User: An arginine, next to an aspartate on a loop of the YwbE family protein, marks the site this nanobody is designed against.

Target: MDKRSDTRANGTRRDAIRPGCIVDIVLKEDQRSGKVTRGIVQDLLTNSATHPHGIKVRLRDGRVGRVACVIGTEESSGTGH

Starting nanobody: QVQLVESGGGVVQPGRSLRLSCAASGSTSSIFLMGWYRQAPGKQRELVASITTSDGHTNYADSVKGRFTISRDNSKNTMYLQMNSLKPEDTAVYYCYAEVFFYRNGKVVSVRRYWGQGTQVTVSS

Backbone model:
């Protein structure tokens, strides 16, 4: 399985994205440029299993956009409070 | 790898102000996001405010917008929460937190959240 292909395909599939994932998203204001903003997923906002322009998410920093690619995942917190 | 130490909590009357500080130490260059959660007795921990290290983007819970201000002093690895117009509903233990990226071959591969021990804020007449 091609790791690069899976990373790019994961942005359009809801089941590849979970809260805590590290993602690059395209904000609405950046759709023409294609600039990405990196963040950590808080919520998935697209309910469908797929979306051709990417699953819409809210980041933990509060910003909203469509996932361009999935970068990594959250490790367990050391203190867990 | 990252330690967070809160200070500035206390007991104050409604309408007064407090300023919380969070000093970060250790592997601080990889911190991506810092902020504050709070937890009142019998309630779940809730986000209060956060700030990104890359571009300084701030985010606030609706209940504190206009009253609280988050900021960072990069030279001291310290984050602040200015809490104005305090209300009894703001009474809680306030926890500093940081989201830290881990890198391999110059690329982010994972993130971990670190927490401080908490500082009590009590707003009471």
């Amino acid at each position: 399985m091609d790791k690069r292909s899976d990373t790019r395909a994961n942005g359009t599939r809801r089941d590849a994205i979970r809260p805590g994932c590290i993602v690059d998203i395209v904000l609405k204001e950046d759709q023409r440029s294609g600039k990405v903003t990196r963040g950590i997923v808080q919520d998935l906002l697209t309910n469908s299993a797929t979306h051709p322009h990417g699953i819409k998410v809210r980041l933990r920093d509060g910003r909203v956009g469509r996932v361009a690619c999935v970068i990594g995942t959250e490790e367990s917190s050391g203190t867990g409070h | 790898q990252v330690q967070l130490v809160e200070s500035g909590g206390g007991v104050v009357q409604p309408g007064r102000s407090l300023r919380l500080s969070c000093a970060a130490s250790g592997s601080t260059s990889s911190i991506f996001l810092m902020g504050w959660y709070r937890q009142a007795p019998g309630k779940q921990r809730e986000l209060v405010a956060s700030i990104t290290t890359s571009d300084g983007h701030t985010n606030y819970a609706d209940s504190v917008k206009g009253r609280f201000t988050i900021s960072r002093d990069n030279s001291k690895n310290t984050m602040y929460l200015q809490m104005n117009s305090l209300k009894p509903e703001d009474t809680a233990v306030y926890y500093c937190y940081a989201e830290v990226f881990f890198y391999r071959n110059g690329k982010v591969v994972s993130v971990r959240r670190y927490w401080g021990q908490g500082t009590q804020v009590t707003v009471s007449s």

How do they meet?

Advisor: The nanobody's CDR3 lies across target Ile22 and Ile40, pairs backbones with Thr73 and Glu75, and reaches that arginine, Arg60. CDR2 covers target Asp61 and Arg63. Numbering is sequential along each chain, not an antibody scheme. All structures and binding effects here are computed estimates, untested by experiment.

User: Each candidate mutates the incumbent, the best nanobody so far. What about aspartate 55 to glutamate with serine 110 to lysine?

Advisor: The predicted effect is strongly negative. In CDR2, Glu55 keeps the salt bridge to target Arg63. In CDR3, Lys110 loses serine's hydrogen bond to target Glu75, so an opposite charge apparently cannot replace a short, well-placed hydroxyl.

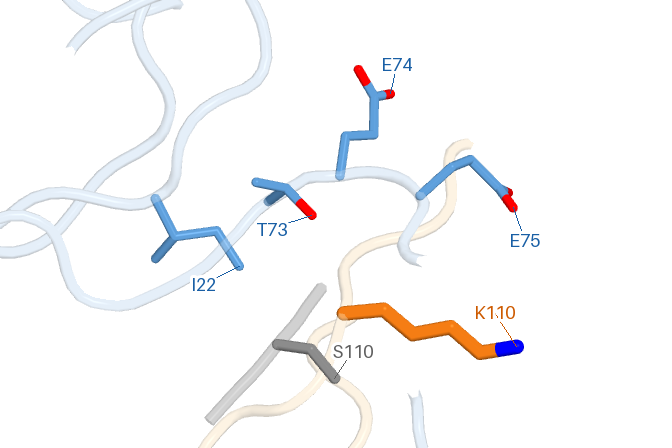
Serine 110 to lysine, old side chain gray and new orange, with target Ile22, Thr73 and Glu75 in blue. In every panel, a dashed line is a polar contact in that particular model; the text follows the consensus of the predictions, so the two can differ.

User: Phenylalanine 101 to glycine with valine 108 to threonine?

Advisor: This has a large negative predicted effect. Phe101 covers target Ile22, Arg38 and Ile40, and Val108 touches Ile22. Neither CDR3 replacement holds a contact, probably leaving that hydrophobic patch poorly covered.

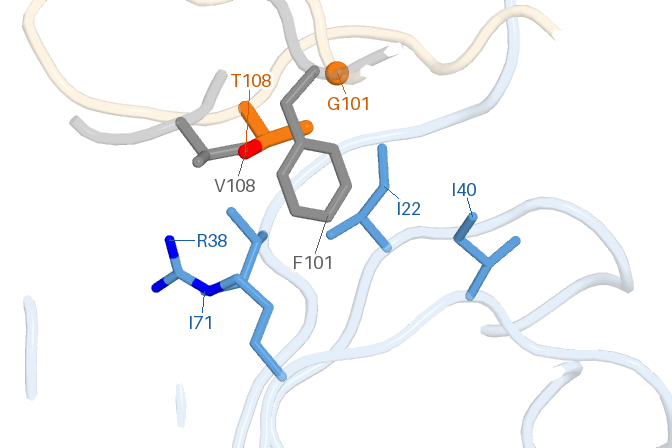
Phenylalanine 101 to glycine and valine 108 to threonine, with target Ile22, Arg38 and Ile40.

User: Histidine 57 to arginine with valine 111 to glycine?

Advisor: Sharply negative, with no reliable pose predicted. The incumbent's His57 rests on target Asp61 and Arg63, where arginine might meet repulsion. Glycine removes the side chain covering target Ile22, Ile40 and Glu74.

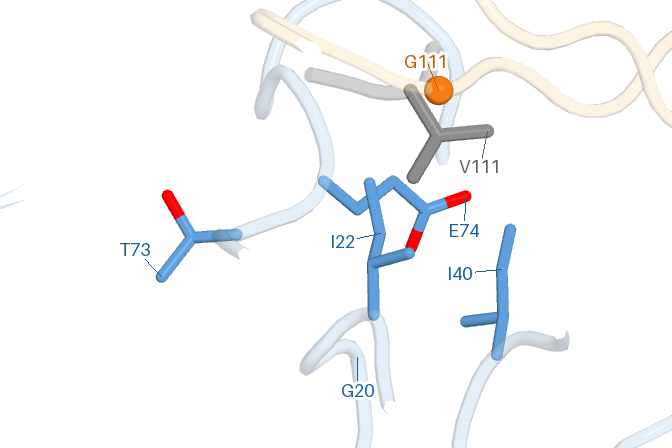
Valine 111 to glycine, with target Ile22, Ile40 and Glu74.

User: Threonine 52 to lysine with arginine 112 to lysine?

Advisor: The prediction is strongly negative and the placement uncertain. Thr52 in CDR2 sits against target Asp61, perhaps leaving no room for lysine. Arg112 only grazes the target around Glu75.

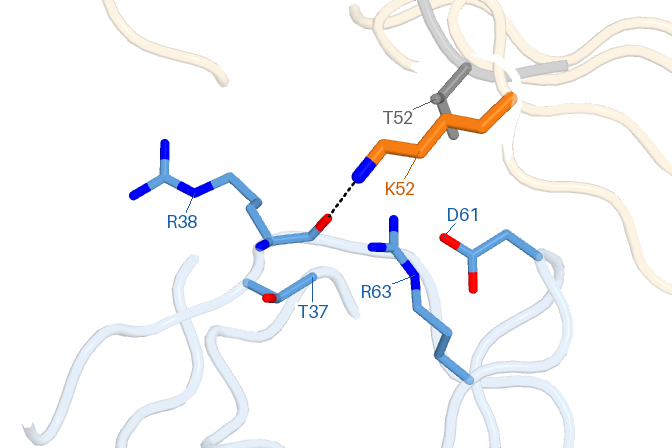
Threonine 52 to lysine, with target Asp61 and Arg63.

User: Phenylalanine 101 to tyrosine with arginine 112 to histidine?

Advisor: A large negative effect is predicted. Tyr101 keeps target Ile22 and Arg38 but loses Ile40, possibly because its hydroxyl fits poorly there. His112 makes no lasting contact, and Ser110's hydrogen bond to target Glu75 disappears.

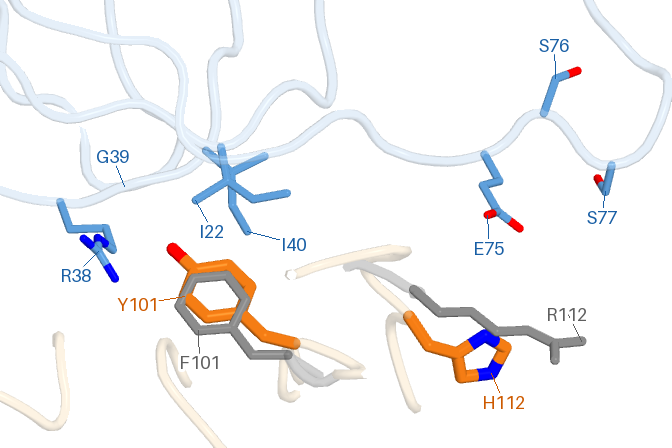
Phenylalanine 101 to tyrosine and arginine 112 to histidine, with target Ile22, Ile40 and Glu75.

User: Histidine 57 to aspartate with glutamate 99 to histidine?

Advisor: The modeled effect is heavily negative, and no dependable complex emerges. Histidine removes the CDR3 charge that pairs with target Arg60, while Asp57 could repel target Asp61.

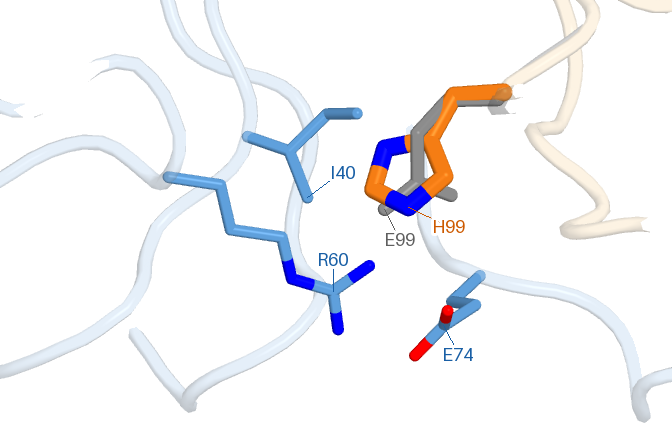
Glutamate 99 to histidine, overlaid on the earlier pose, with target Ile40, Arg60 and Glu74.

User: Phenylalanine 32 to leucine with glutamate 99 to proline?

Advisor: Strongly negative in the prediction, without a settled pose. Leucine replaces the CDR1 ring lying on target Gly39. Proline cannot form the salt bridge to target Arg60 and may distort the base of CDR3.

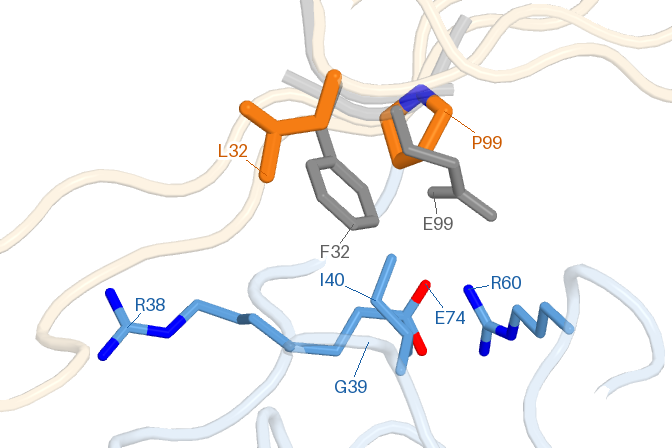
Phenylalanine 32 to leucine and glutamate 99 to proline, overlaid on the earlier pose, with target Gly39 and Arg60.

User: Phenylalanine 32 to histidine with threonine 58 to isoleucine?

Advisor: The predicted effect is positive, and this becomes the incumbent. Position 32 trades target Gly39 for Ile40, while position 58 in CDR2 has no stable contact either way. The nanobody's Arg113 gains packing against target Arg60 and a salt bridge to Glu74, though Leu33 leaves Arg60 and Glu99 leaves Ile40. The smaller ring may let the loops resettle, but neither mutation is tested alone.

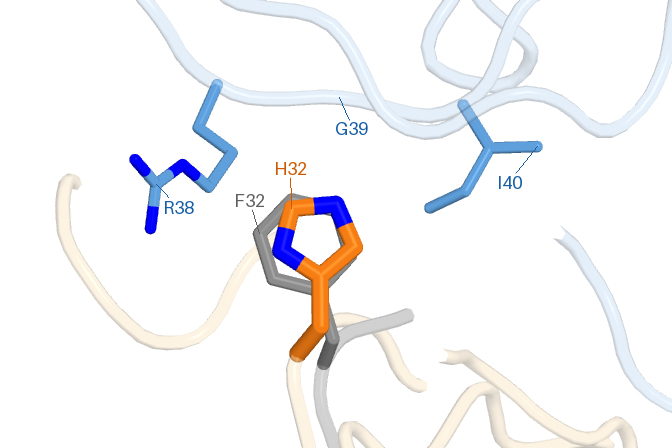
Phenylalanine 32 to histidine, with target Arg38, Gly39 and Ile40.

User: Histidine 57 to lysine with arginine 112 to serine?

Advisor: The computed effect is strongly negative, leaving the pose unresolved. Lysine removes the ring that hydrogen-bonds to target Asp61's backbone and puts positive charge near Arg63. Arg112 has only glancing contacts to lose.

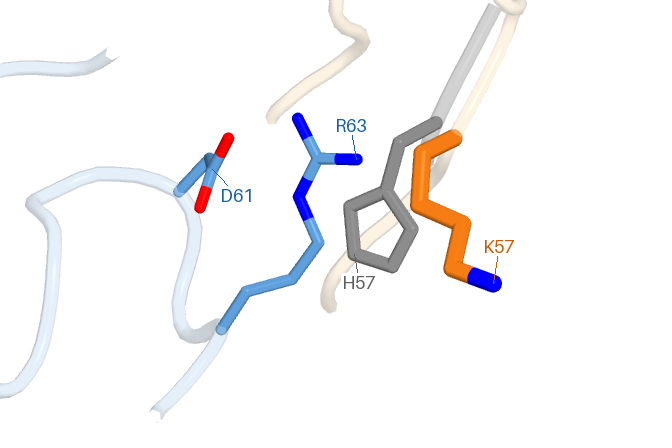
Histidine 57 to lysine, with target Asp61 and Arg63.

User: Asparagine 59 to serine with phenylalanine 101 to glutamine?

Advisor: Prediction gives a large negative effect and no trustworthy placement. Serine shortens a CDR2 side chain resting on target Asp61, and polar glutamine is probably a poor cover for the target's isoleucines.

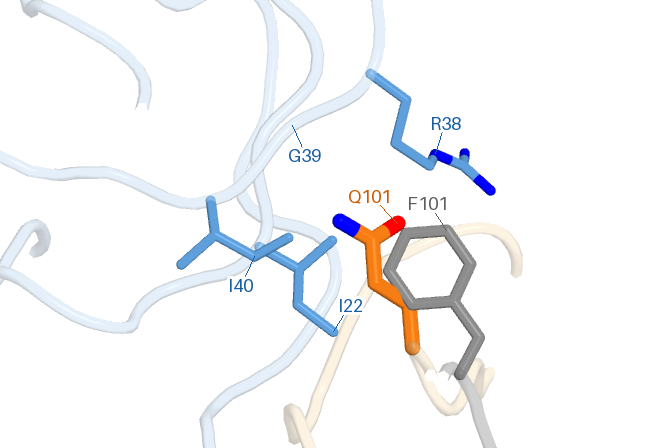
Phenylalanine 101 to glutamine, overlaid on the earlier pose, with target Ile22, Arg38 and Ile40.

User: Phenylalanine 101 to leucine with arginine 113 to tyrosine?

Advisor: Here the predicted effect is negative, though less severe. Leu101 still covers target Ile22 and Ile40 but misses Arg38. Tyr113 loses the salt bridge to target Glu74, and Val111's backbone bonds to target Thr73 and Glu75 vanish. Retaining hydrophobic cover may limit the damage.

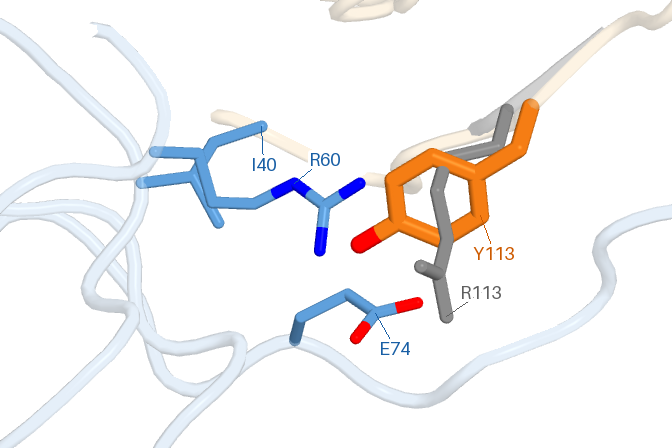
Arginine 113 to tyrosine, with target Ile40, Arg60 and Glu74.

User: Threonine 52 to arginine with serine 110 to asparagine?

Advisor: Strongly negative, with no convincing complex modeled. Another long, positive side chain replaces the compact threonine against target Asp61, and asparagine may not reproduce serine's hydrogen bond to target Glu75.

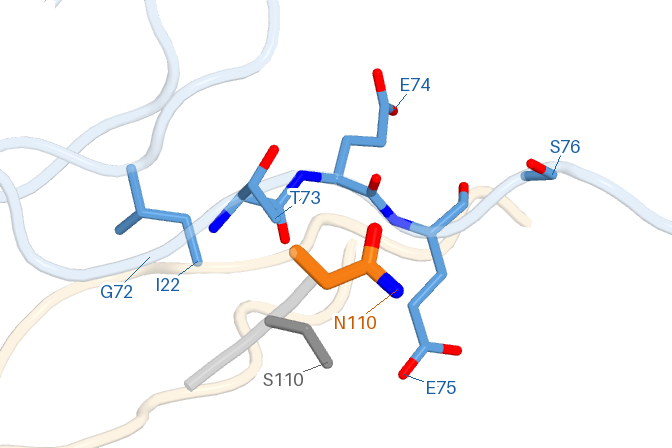
Serine 110 to asparagine, overlaid on the earlier pose, with target Thr73, Glu74 and Glu75.

User: Histidine 57 to arginine with valine 109 to isoleucine?

Advisor: The predicted effect is steeply negative and the docking unclear. Val109 bonds to target Thr73 through its backbone, which isoleucine could also do, so suspicion falls on losing His57's fit against target Asp61 and Arg63.

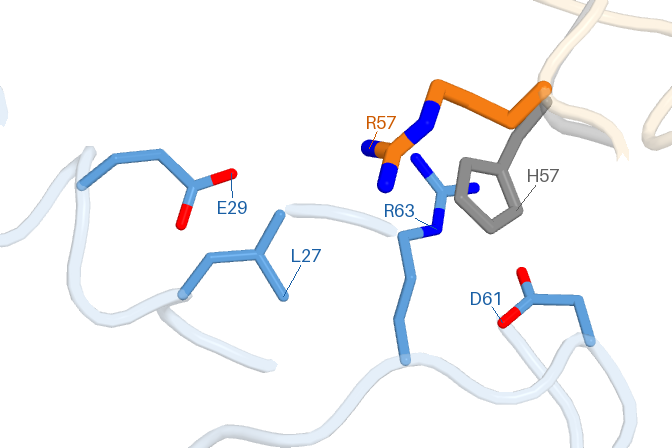
Histidine 57 to arginine, overlaid on the earlier pose, with target Asp61 and Arg63.

User: Valine 108 to proline with valine 111 to alanine?

Advisor: The pair is predicted to be strongly negative. Pro108 keeps target Ile71 but swaps Ile22 for Arg38. Ala111 retains its backbone bonds and both isoleucine contacts, yet misses target Glu74. Thinner packing may be the cost.

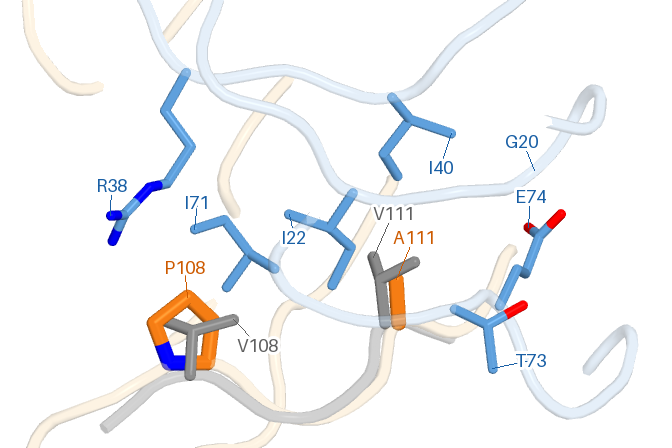
Valine 108 to proline and valine 111 to alanine, with target Ile22, Arg38, Ile71 and Glu74.

User: Glutamate 99 to aspartate with valine 111 to threonine?

Advisor: A positive predicted effect makes this the incumbent, keeping His32 and Ile58. The shorter Asp99 preserves the salt bridge to target Arg60 and adds packing on Ile40. Thr111, branched like valine, keeps its contacts, and its hydroxyl may suit the polar edge near target Glu74. Leu33 regains target Arg60 and Phe102 reaches target Glu75, although Arg113 loses its salt bridge. Either mutation could account for the gain.

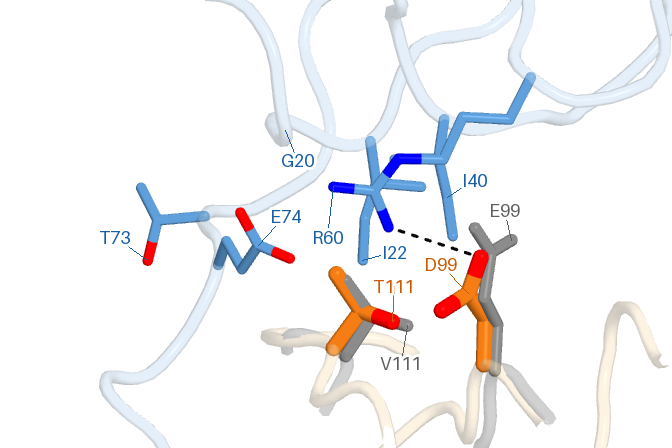
Glutamate 99 to aspartate and valine 111 to threonine, with target Ile22, Ile40, Arg60 and Glu74.

User: Histidine 57 to arginine with arginine 113 to glutamate?

Advisor: The modeled effect is strongly negative. The nanobody shifts, and Arg57 leaves target Asp61 and Arg63 for a salt bridge with Asp30. Glu113 merely brushes target Arg60, so removing the like charge brings no apparent reward.

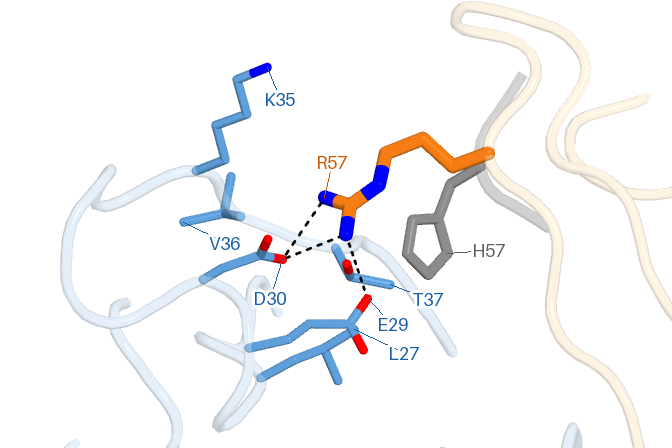
Histidine 57 to arginine, the old binder overlaid on the new pose, with target Glu29, Asp30 and Lys35.

User: Asparagine 59 to lysine with phenylalanine 101 to tyrosine?

Advisor: Again a large negative effect is predicted, with no firm pose. Lysine may crowd target Asp61 where asparagine fits, and tyrosine brings a hydroxyl to the hydrophobic patch.

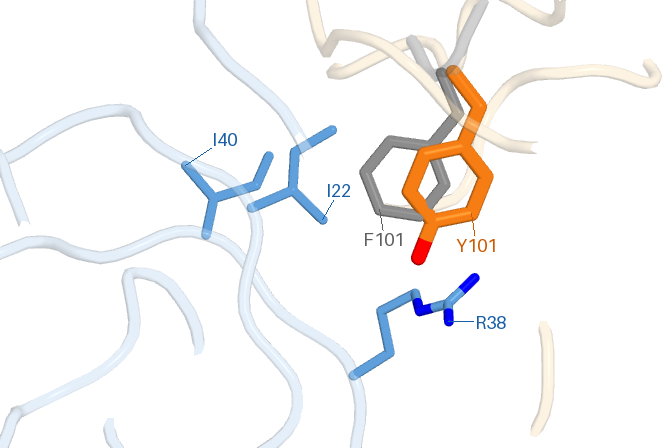
Phenylalanine 101 to tyrosine, overlaid on the earlier pose, with target Ile22, Arg38 and Ile40.

User: Leucine 33 to valine with threonine 111 to alanine?

Advisor: The prediction turns sharply negative. In CDR1, Val33 falls short of target Arg60 and Asp61. Ala111 keeps the isoleucines but loses target Glu74 and the backbone bonds, suggesting that a branched side chain helps seat CDR3.

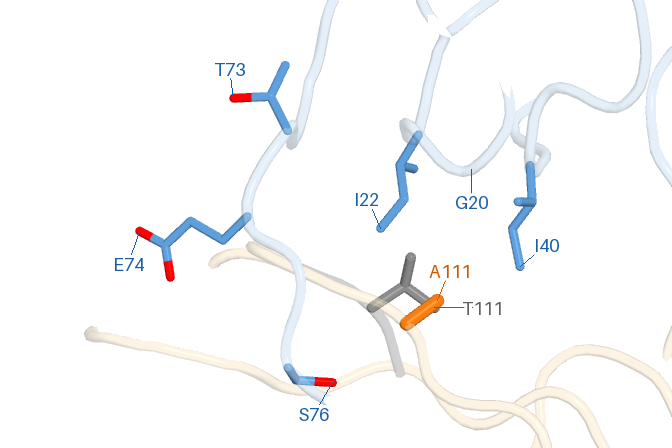
Threonine 111 to alanine, with target Ile22, Ile40, Thr73 and Glu74.

User: Aspartate 55 to glycine with phenylalanine 101 to alanine?

Advisor: Its predicted effect is strongly negative, with no credible binding position. Glycine cannot bridge to target Arg63, and alanine offers little cover for Ile22, Arg38 and Ile40.

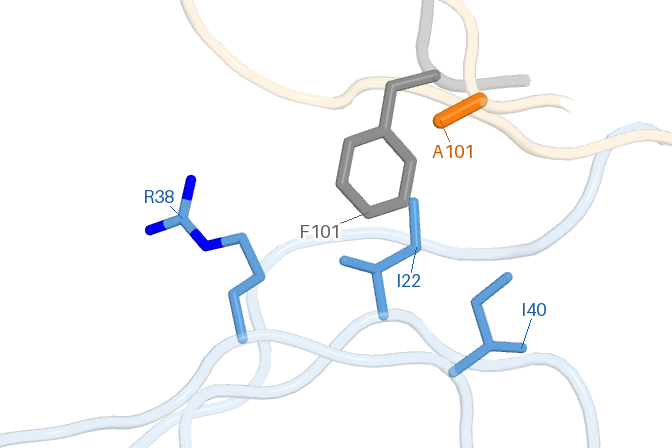
Phenylalanine 101 to alanine, with target Ile22, Arg38 and Ile40.

User: Which design comes out best, and what does this target want?

Advisor: The incumbent carrying His32, Ile58, Asp99 and Thr111 has a confidently modeled interface and a large positive predicted effect over the start.

Final nanobody: QVQLVESGGGVVQPGRSLRLSCAASGSTSSIHLMGWYRQAPGKQRELVASITTSDGHINYADSVKGRFTISRDNSKNTMYLQMNSLKPEDTAVYYCYADVFFYRNGKVVSTRRYWGQGTQVTVSS

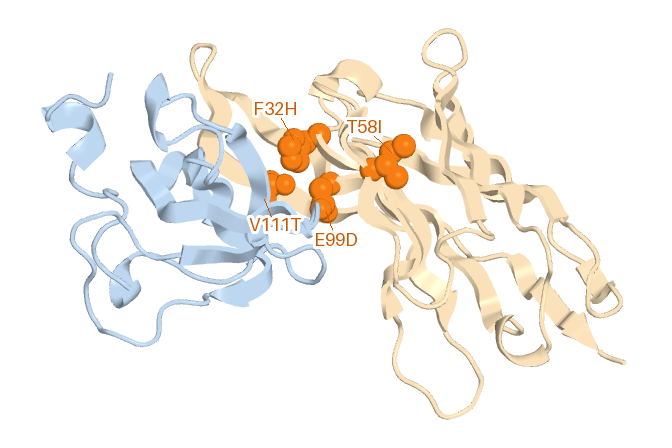
The final complex, target pale blue and nanobody pale orange, with changed side chains as orange spheres.

Mutations come in pairs, so individual preferences are inferences. The predictions favor Phe101, Val108 and a small branched residue at 111 over the target's Ile22 and Ile40 patch, with His32 alongside. They favor acids at 99 and 55 facing target Arg60 and Arg63, and Leu33, Thr52, His57 and Asn59 fitted around target Asp61. CDR3 does best keeping its backbone pairing with target Thr73 and Glu75, supported by Ser110's hydrogen bond.

They disfavor shrinking 101 or making it polar, trimming 111 to alanine or glycine, and removing the charge at 99. Lysine or arginine at 52, 57 or 59, or lysine at 110, also appears only in candidates predicted to fare badly, despite the target's nearby acids.